The target is the receptor polysaccharide phosphotransferase WefF from Lactococcus.

Target sequence: MDKIDIVVSWLDDSDPEWKHEFNKYKGITNVEINNDSANNEARFRDYNTFKYWFRAIEKNAPWVNKIFLVTWGHYPEWLNLENPKLVLVKHSDFIPKEYLPTFSSSTIALNLHRIVGLSETFVYFNDDMFLLNLTEPTDFFKGGVPCDMLTLIPAQSYEEFNHFAINNMQLIHKEFSKKDILKRNLRKMINLKTSIPYLGTTLLQLPYPNISDILHFHLSTPLNISTYELLWEKHFSQFDKACRSRFRDVRDVTDWYIRMYSLCSGNFVPKNMHKFGRIINIKNAHGNFEKILDSKLKEVCLNDSVDMEETEFTETMKQMQQAFELKFPKKSTFEIEEGF

Starting minibinder sequence: MAELIKALQKVAQEYIDSEAEDKTELTNQLLDILLKMEKVVAKWKKENLGDEDRRDGLEIEKEETTIVYEQAKELGVGSPKTIKEMKELIDSI

The predicted pose of the binder on its target:
């Protein structure tokens, strides 16, 4: 069985050195930070739940080889630096210096293949993506091929973030026609492993001449180093341009393109993502975190909301921490033990 | 359910291969097969799940069928019979 690593990104937005660089470059680039922008403050906010991410991984993915924790150069005070599965990675360790400093998660995620020692097969997590129940390696890879689900959806246009779907889809259409994608993937898209609504959504896109968008589940993503290498060779100009943006720019392609390419090229094994995991908006989850975490699903993304006031945020953070403590009460080996 | 999946694959393949400008009949066949699949799943849940799980499971099928029904209406696709039967399935849950 091939090794499978995990990569997880984490940011401490209270780090004064980071905050200084953030504000410096925000002023230089005149980037707008508001509720509707791709750089809104909710994308940087911390709910202080990251220790439960490690508890979840240890309990629910014990088969993982190494965990690469990718940060600015900081780490939580509670983190056990001596854990043999843990590899600390700074942005400067793998991201080319011409792209640094970066405040774009796309730049970080587009360079993951440059991490020294990372296995060919790895699963990429954001720190808001929690494993709720025991997983198997075959939930993520079969024969080194990502397990995923190709679902066609209509394009959305209600916020600046929606620009990235269009940019990524333009890159896909340079490589594949809609007919090529459908002929290649028909049996992988229509099978017993796909939920009916995802089939319906896909079928309703068939009359259009091009693919508008591909569903992204906002869950951990199984990826291949070799796919990164291929796509950097094919699209160096677009990737280089995106990585030079200190903050997300609506003209940029993103790391989601890499998953989209794997799907469109047929380099995936069908998996019912609807039965595997769900994204849940934190504001909509208020008062229900215990029920959400006591789910039969294997993964949940607890997505932040920009319209949450500071008092509501503090209350929500406490509810989340209480629910996570109930679900995962036992400290992981990634947490230091006081007095030892 | 395996037979419905094979039928759906066959009609979808015909849709992809066809050079016809008007694929209304193929679209109607796709939606009709999808409706039959929803009926099979809803029936299985009604007959095989305990009370609480049955209620939750049927609500999922109602939501899923409603999504397809509303999209089909918005796009103006699906035969009148299929659209009517989708509504009937939604209302029966």
């Amino acid at each position: 069985m091939d090794k499978i690593d995990i990569v997880v990104s984490w940011l401490d937005d209270s780090d004064p050195e980071w905050k200084h660089e953030f504000n410096k470059y925000k002023g230089i680039t005149n980037v707008e930070i508001n509720n509707d922008s791709a750089n809104n403050e909710a994308r940087f906010r911390d709910y202080n739940t990251f220790k439960y991410w490690f508890r979840a991984i240890e309990k629910n993915a014990p088969w993982v080889n190494k965990i690469f924790l990718v940060t600015w150069g900081h780490y939580p005070e509670w983190l056990n630096l001596e854990n043999p599965k843990l590899v600390l990675v700074k942005h400067s360790d793998f991201i080319p210096k011409e792209y640094l400093p970066t405040f774009s998660s796309s730049t970080i995620a587009l360079n993951l293949h440059r991490i020294v020692g990372l296995s060919e097969t790895f699963v990429y997590f954001n720190d808001d993506m929690f494993l709720l129940n025991l997983t198997e390696p075959t939930d993520f890879f079969k024969g080194g091929v990502p397990c995923d689900m190709l679902t066609l959806i209509p394009a959305q246009s209600y916020e600046e973030f929606n620009h990235f779907a269009i940019n990524n889809m333009q890159l896909i259409h340079k490589e594949f026609s809609k007919k090529d994608i459908l002929k290649r993937n028909l049996r992988k898209m229509i099978n017993l492993k796909t939920s009916i609504p995802y089939l319906g959504t896909t079928l309703l896109q068939l009359p259009y001449p091009n693919i508008s968008d591909i569903l992204h589940f906002h869950l951990s993503t199984p990826l291949n180093i070799s796919t990164y290498e291929l796509l950097w060779e094919k699209h160096f100009s677009q990737f280089d341009k995106a990585c030079r943006s200190r903050f997300r720019d609506v003209r940029d392609v993103t790391d989601w393109y890499i998953r989209m390419y794997s799907l469109c090229s047929g380099n995936f094994v069908p998996k019912n993502m609807h039965k595997f995991g769900r994204i849940i908006n934190i504001k909509n989850a208020h008062g229900n975190f215990e029920k959400i975490l006591d789910s039969k699903l294997k993964e949940v993304c607890l997505n932040d909301s920009v319209d949450m006031e500071e008092t509501e945020f503090t209350e929500t953070m406490k509810q989340m921490q209480q629910a996570f403590e109930l679900k995962f009460p036992k400290k992981s080996t990634f947490e230091i033990e006081e007095g030892f | 359910m395996a037979e419905l999946i094979k039928a759906l694959q066959k009609v979808a393949q015909e849709y992809i291969d066809s050079e016809a400008e008007d694929k209304t009949e193929l679209t109607n066949q796709l939606l009709d097969i999808l409706l039959k699949m929803e009926k099979v799943v809803a029936k299985w849940k009604k007959e095989n799940l305990g009370d609480e799980d049955r209620r939750d499971g049927l609500e999922i099928e109602k939501e899923e069928t409603t999504i397809v029904y509303e999209q089909a209406k918005e796009l103006g696709v699906g035969s009148p019979k299929t659209i009517k039967e989708m509504k009937e399935l939604i209302d029966s849950i």

All structures and outcomes here are computed predictions, untested by experiment.

## Round 1

Problem: In the starting design, the first parent, Ala12 grazes target Leu186 and Ile190, and Asp17 forms a salt bridge with target Lys183. What does A12L + D17N do?

Solution: Predicted binding is essentially unchanged, so the parent stays. Leu12 packs against both hydrophobic residues, while neutral Asn17 loses the bridge. The effects may cancel, or both may be small.

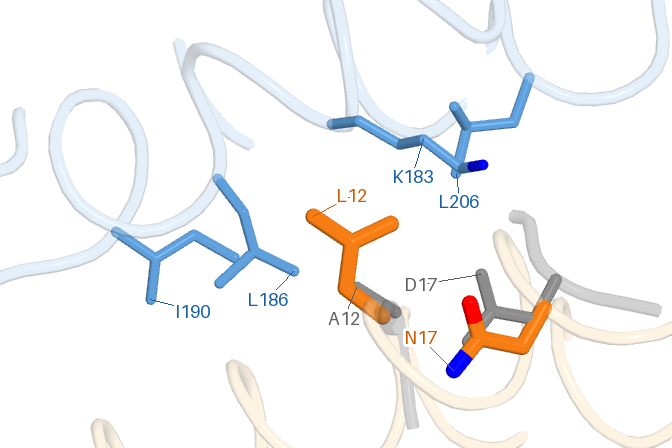
A12L + D17N near target Lys183, Leu186 and Ile190, with old side chains gray, new ones orange and target residues blue. Here and below, any dashes link polar atoms that lie close in one sampled model; a bond that most other predictions lack is treated as absent in the text.

## Round 2

Problem: Binder Ile5 rests against target Asn191 and Leu192. Binder Tyr15 lies on target Leu206 and hydrogen-bonds to its backbone. How does I5V + Y15A fare?

Solution: The variant is a poorer predicted binder and is dropped. It cannot be placed reliably on the target. Both edits shrink contacting side chains, so lost packing is a likely cause.

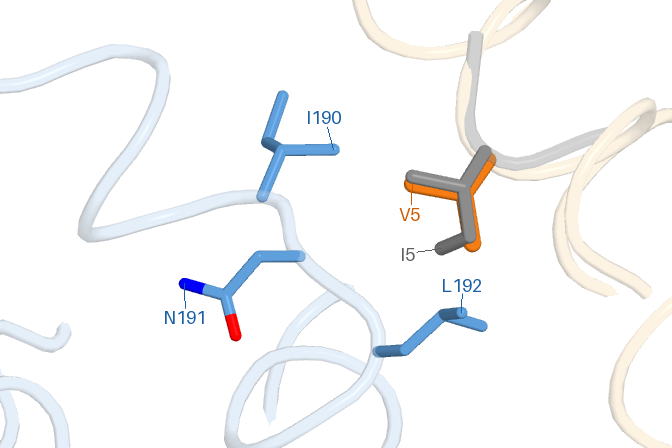
I5V beside target Ile190, Asn191 and Leu192.

## Round 3

Problem: Binder Ile16 contacts target Leu182, Lys183 and Leu186, and Glu19, in the loop after helix 1, pairs with target Lys179. What follows from I16Y + E19P?

Solution: Predicted binding is greatly reduced, and neither edit is kept. The binder's position becomes uncertain. Tyrosine may crowd the site, while proline removes a charge and restricts the backbone; either could be responsible.

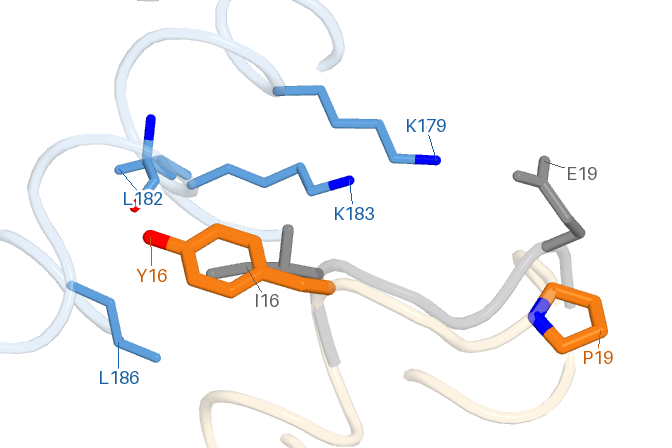
I16Y + E19P with target Lys179, Leu182, Lys183 and Leu186.

## Round 4

Problem: Binder Ala12 lightly touches target Leu186 and Ile190, and Glu64, in helix 3, sits against target Pro197. What about A12F + E64W?

Solution: The prediction is about level, and the parent stays. Phe12 reaches target Leu182, Leu186, Ile190, Leu203 and Leu206, and Trp64 adds target Tyr198, though binder Leu8 loses target Leu203. As in round 1, filling the space at position 12 brings no evident benefit.

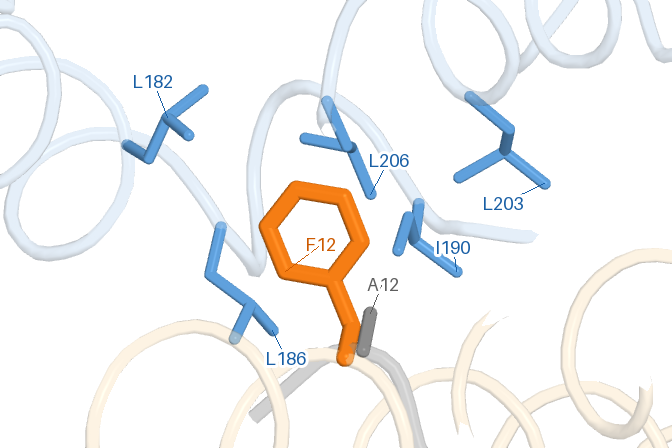
A12F among target Leu182, Leu186, Ile190, Leu203 and Leu206.

## Round 5

Problem: In binder helix 3, Glu59 has no lasting target contact and Leu75 lies against target Leu204. How does E59A + L75Q compare?

Solution: It is a better predicted binder and becomes the parent. Gln75 keeps the Leu204 contact, hydrogen-bonds to that residue's backbone and reaches target Tyr208. An amide plausibly suits this edge of the hydrophobic patch. Ala59 stays clear of the target, but could contribute by stabilizing the helix.

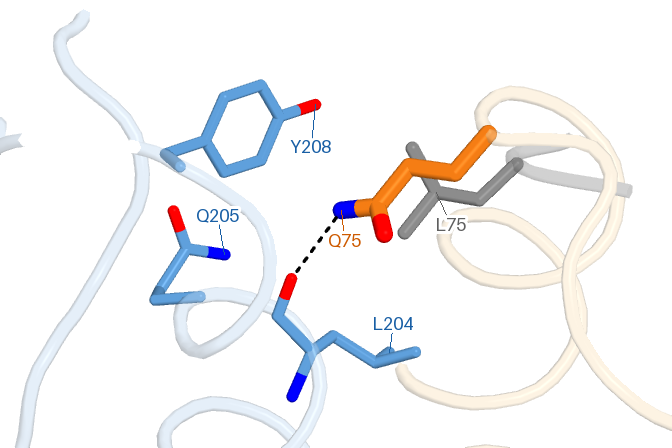
L75Q beside target Leu204, Gln205 and Tyr208.

## Round 6

Problem: Binder Ile5 touches target Asn191 and Leu192, while Glu61, in helix 3, has no steady partner on the target. What does I5M + E61L do?

Solution: This variant comes out ahead in the prediction, and both edits carry forward. Flexible Met5 additionally reaches target Ile190, and Leu61 settles on target Pro197. Binder Glu52 gains a salt bridge with target Lys291, and binder Val77 meets target Leu204 as Gln75 stops packing there. Wider nonpolar coverage probably helps, though neither edit can be credited alone.

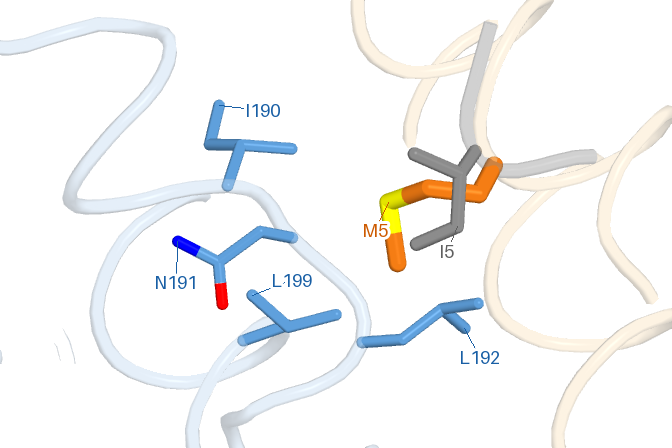
I5M with target Ile190, Asn191, Leu192 and Leu199.

## Round 7

Problem: Binder Leu30, in helix 2, contacts target Leu203, and Glu64 contacts target Pro197. What is expected of L30M + E64Q?

Solution: Predicted binding hardly moves, so the parent remains. Met30 adds target Leu206 and Gln64 adds target Tyr198, but binder Leu34 loses target Ile196 and Leu199. Contacts seem to be traded without net gain, and Glu64's charge again appears dispensable.

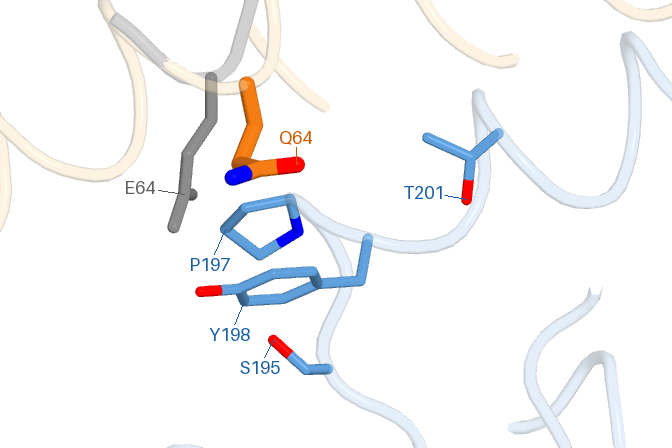
E64Q near target Ser195, Pro197, Tyr198 and Thr201.

## Round 8

Problem: Binder Leu30 sits on target Leu203, and Val68, in helix 3, covers target Pro197 and Gly200. How does L30R + V68A fare?

Solution: It is expected to be a much weaker binder and is discarded. No dependable binding pose emerges. Arginine likely brings charge into a nonpolar site, while alanine may leave a gap.

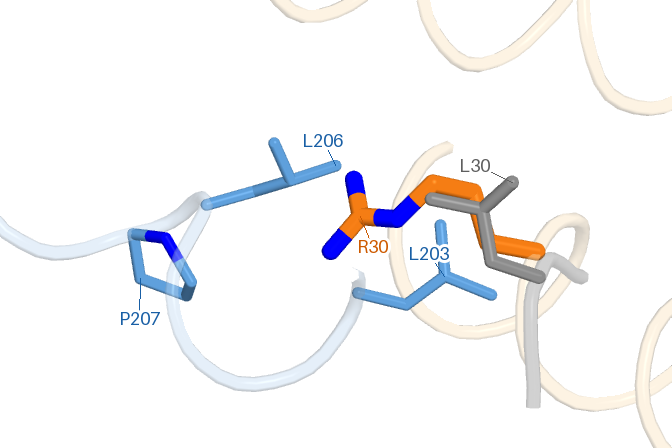
L30R beside target Leu203, Leu206 and Pro207.

## Round 9

Problem: Binder Tyr15 packs and hydrogen-bonds with target Leu206, and Glu38, in helix 2, leans on target Ile196. What follows from Y15R + E38K?

Solution: The variant falls far behind in the prediction, leaving the parent in place. Its placement is unreliable. Both edits put positive charge beside hydrophobic residues on a target surface already rich in lysine, which may explain the loss.

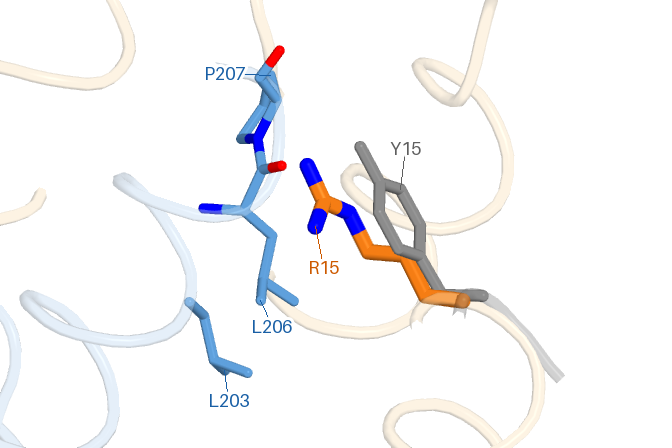
Y15R, overlaid on the parent's pose, with target Leu203, Leu206 and Pro207.

## Round 10

Problem: Binder Glu19 forms a salt bridge with target Lys179, and Ala72, in helix 3, touches target Leu204. What does E19D + A72G do?

Solution: This design is predicted to bind worse and is set aside. Asp19 and Gly72 only brush their partners, and binder Gln75 shifts its hydrogen bond from target Leu204 to Tyr208. Aspartate seems too short for the bridge, and glycine removes packing and may loosen the helix.

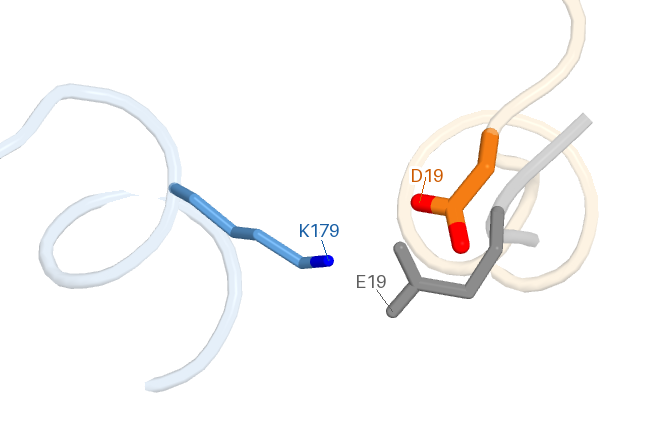
E19D beside target Lys179.

## Round 11

Problem: Binder Asp17 now only grazes target Lys183, while Leu31, in helix 2, rests on target Leu204. How does D17E + L31K compare?

Solution: It is a far poorer predicted binder, and the parent stays. No trustworthy pose is found. Lysine against a hydrophobic partner is the likelier culprit, since position 17 tolerated a change in round 1, but the edits are not tested separately.

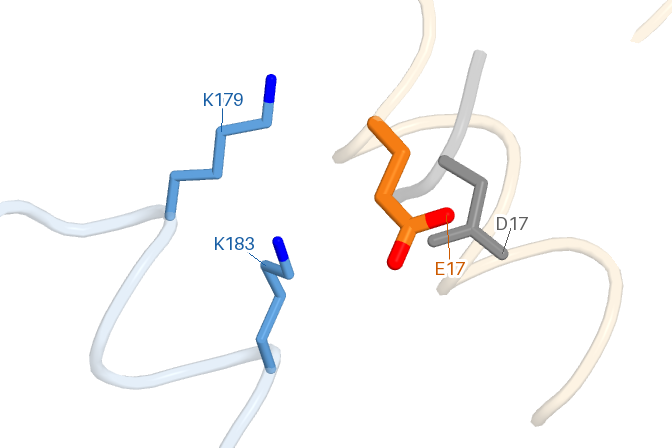
D17E near target Lys179 and Lys183.

## Round 12

Problem: Binder Leu34, in helix 2, contacts target Ile196, Leu199, Gly200 and Leu203, and Leu61 lies on target Pro197. What about L34V + L61I?

Solution: Predicted binding is sharply reduced, so both leucines stay. Val34 retains only Gly200, Ile61 has no steady target contact, and binder Val68 also loses Pro197. These beta-branched side chains probably lack leucine's reach and suit helices less well.

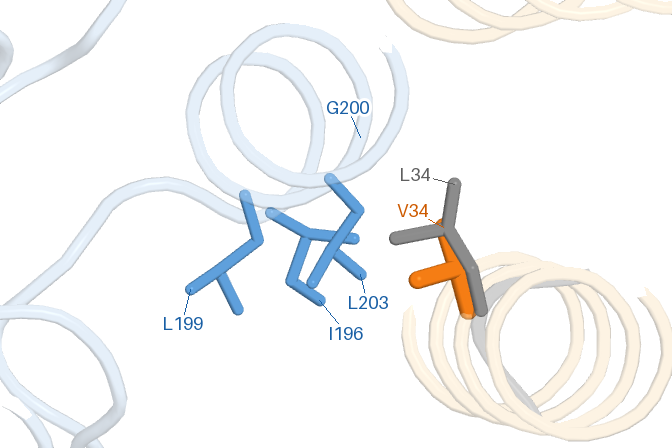
L34V facing target Ile196, Leu199, Gly200 and Leu203.

## Round 13

Problem: Binder Leu30 touches target Leu203, while Asn48, also in helix 2, has no regular target contact. What is expected of L30F + N48Q?

Solution: The variant comes out behind in the prediction and is not kept. Phe30 still touches Leu203, Gln48 finds no partner, and binder Leu34 loses target Leu199. A rigid ring may fit less well than leucine or methionine, but the contacts offer no clear explanation.

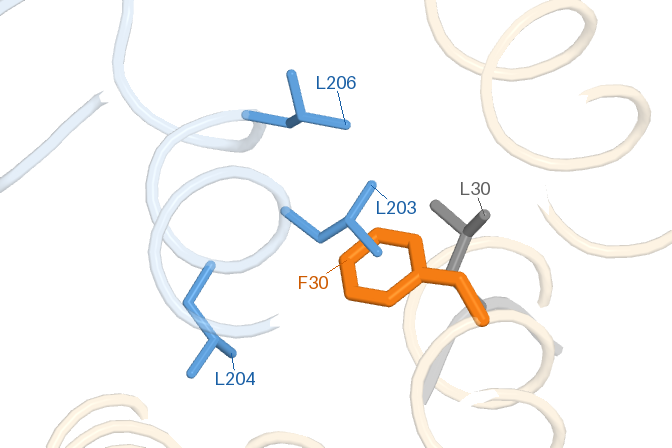
L30F with target Leu203, Leu204 and Leu206.

## Round 14

Problem: Binder Tyr15 lies on target Leu206 and hydrogen-bonds to its backbone, and Gln71, in helix 3, contacts target Leu204. How does Y15L + Q71M fare?

Solution: It is expected to be a stronger binder, and both edits are kept. Leu15 gives up the hydrogen bond but packs against Leu206 and target Pro207, while Met71 offers Leu204 a nonpolar partner. Binder Asp53 gains a salt bridge with target Lys296, although binder Leu34 loses target Ile196, Leu199 and Gly200. Alongside the alanine and arginine variants, this suggests that hydrophobic bulk matters more at position 15 than the hydrogen bond.

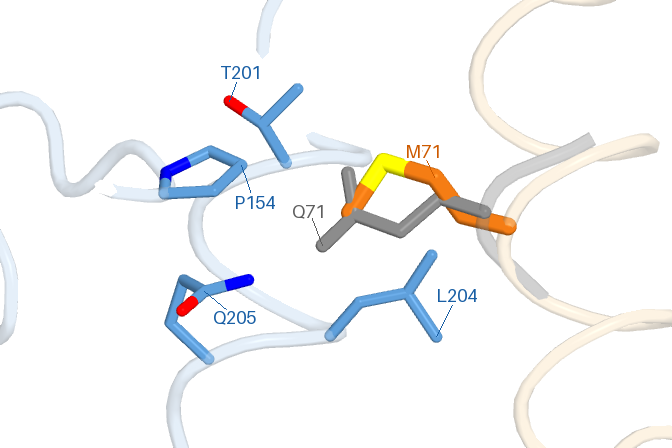
Q71M among target Pro154, Thr201, Leu204 and Gln205.

## What the target wants

The best design overall carries I5M + Y15L + E59A + E61L + Q71M + L75Q. It has a confidently modelled interface and is predicted to bind far better than the start.

Final sequence: MAELMKALQKVAQELIDSEAEDKTELTNQLLDILLKMEKVVAKWKKENLGDEDRRDGLAILKEETTIVYEMAKEQGVGSPKTIKEMKELIDSI

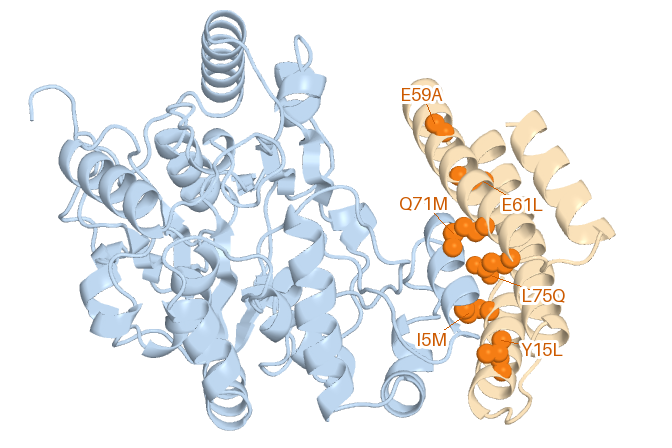
The whole final complex, target pale blue and binder pale orange, with side chains that differ from the start as orange spheres.

The predictions favor medium-sized nonpolar side chains over the target's hydrophobic surface, though every edit was judged as part of a pair. In binder helix 1, Met5 and Leu8 meet target Ile190, Leu15 covers Leu206 and Pro207, and Ile16 covers Leu182 and Leu186. In helix 2, Leu30, Leu31 and Leu34 cover target Leu203 and Leu204. In helix 3, Leu61, Val68 and Met71 meet target Pro197, Gly200 and Leu204, respectively.

Around that core, the favored design uses polar groups. Binder Gln9 and Gln75 hydrogen-bond to the target's Ile190 backbone and Tyr208, while binder Glu19, Glu52 and Asp53 pair with target Lys179, Lys291 and Lys296.

The predictions disfavor pairs of edits that bring positive charge to binder positions 15, 30, 31 or 38, shorten contacting side chains, or add aromatic rings at 16 or 30. Extra bulk at 12 or 64 adds contacts without improving predicted binding.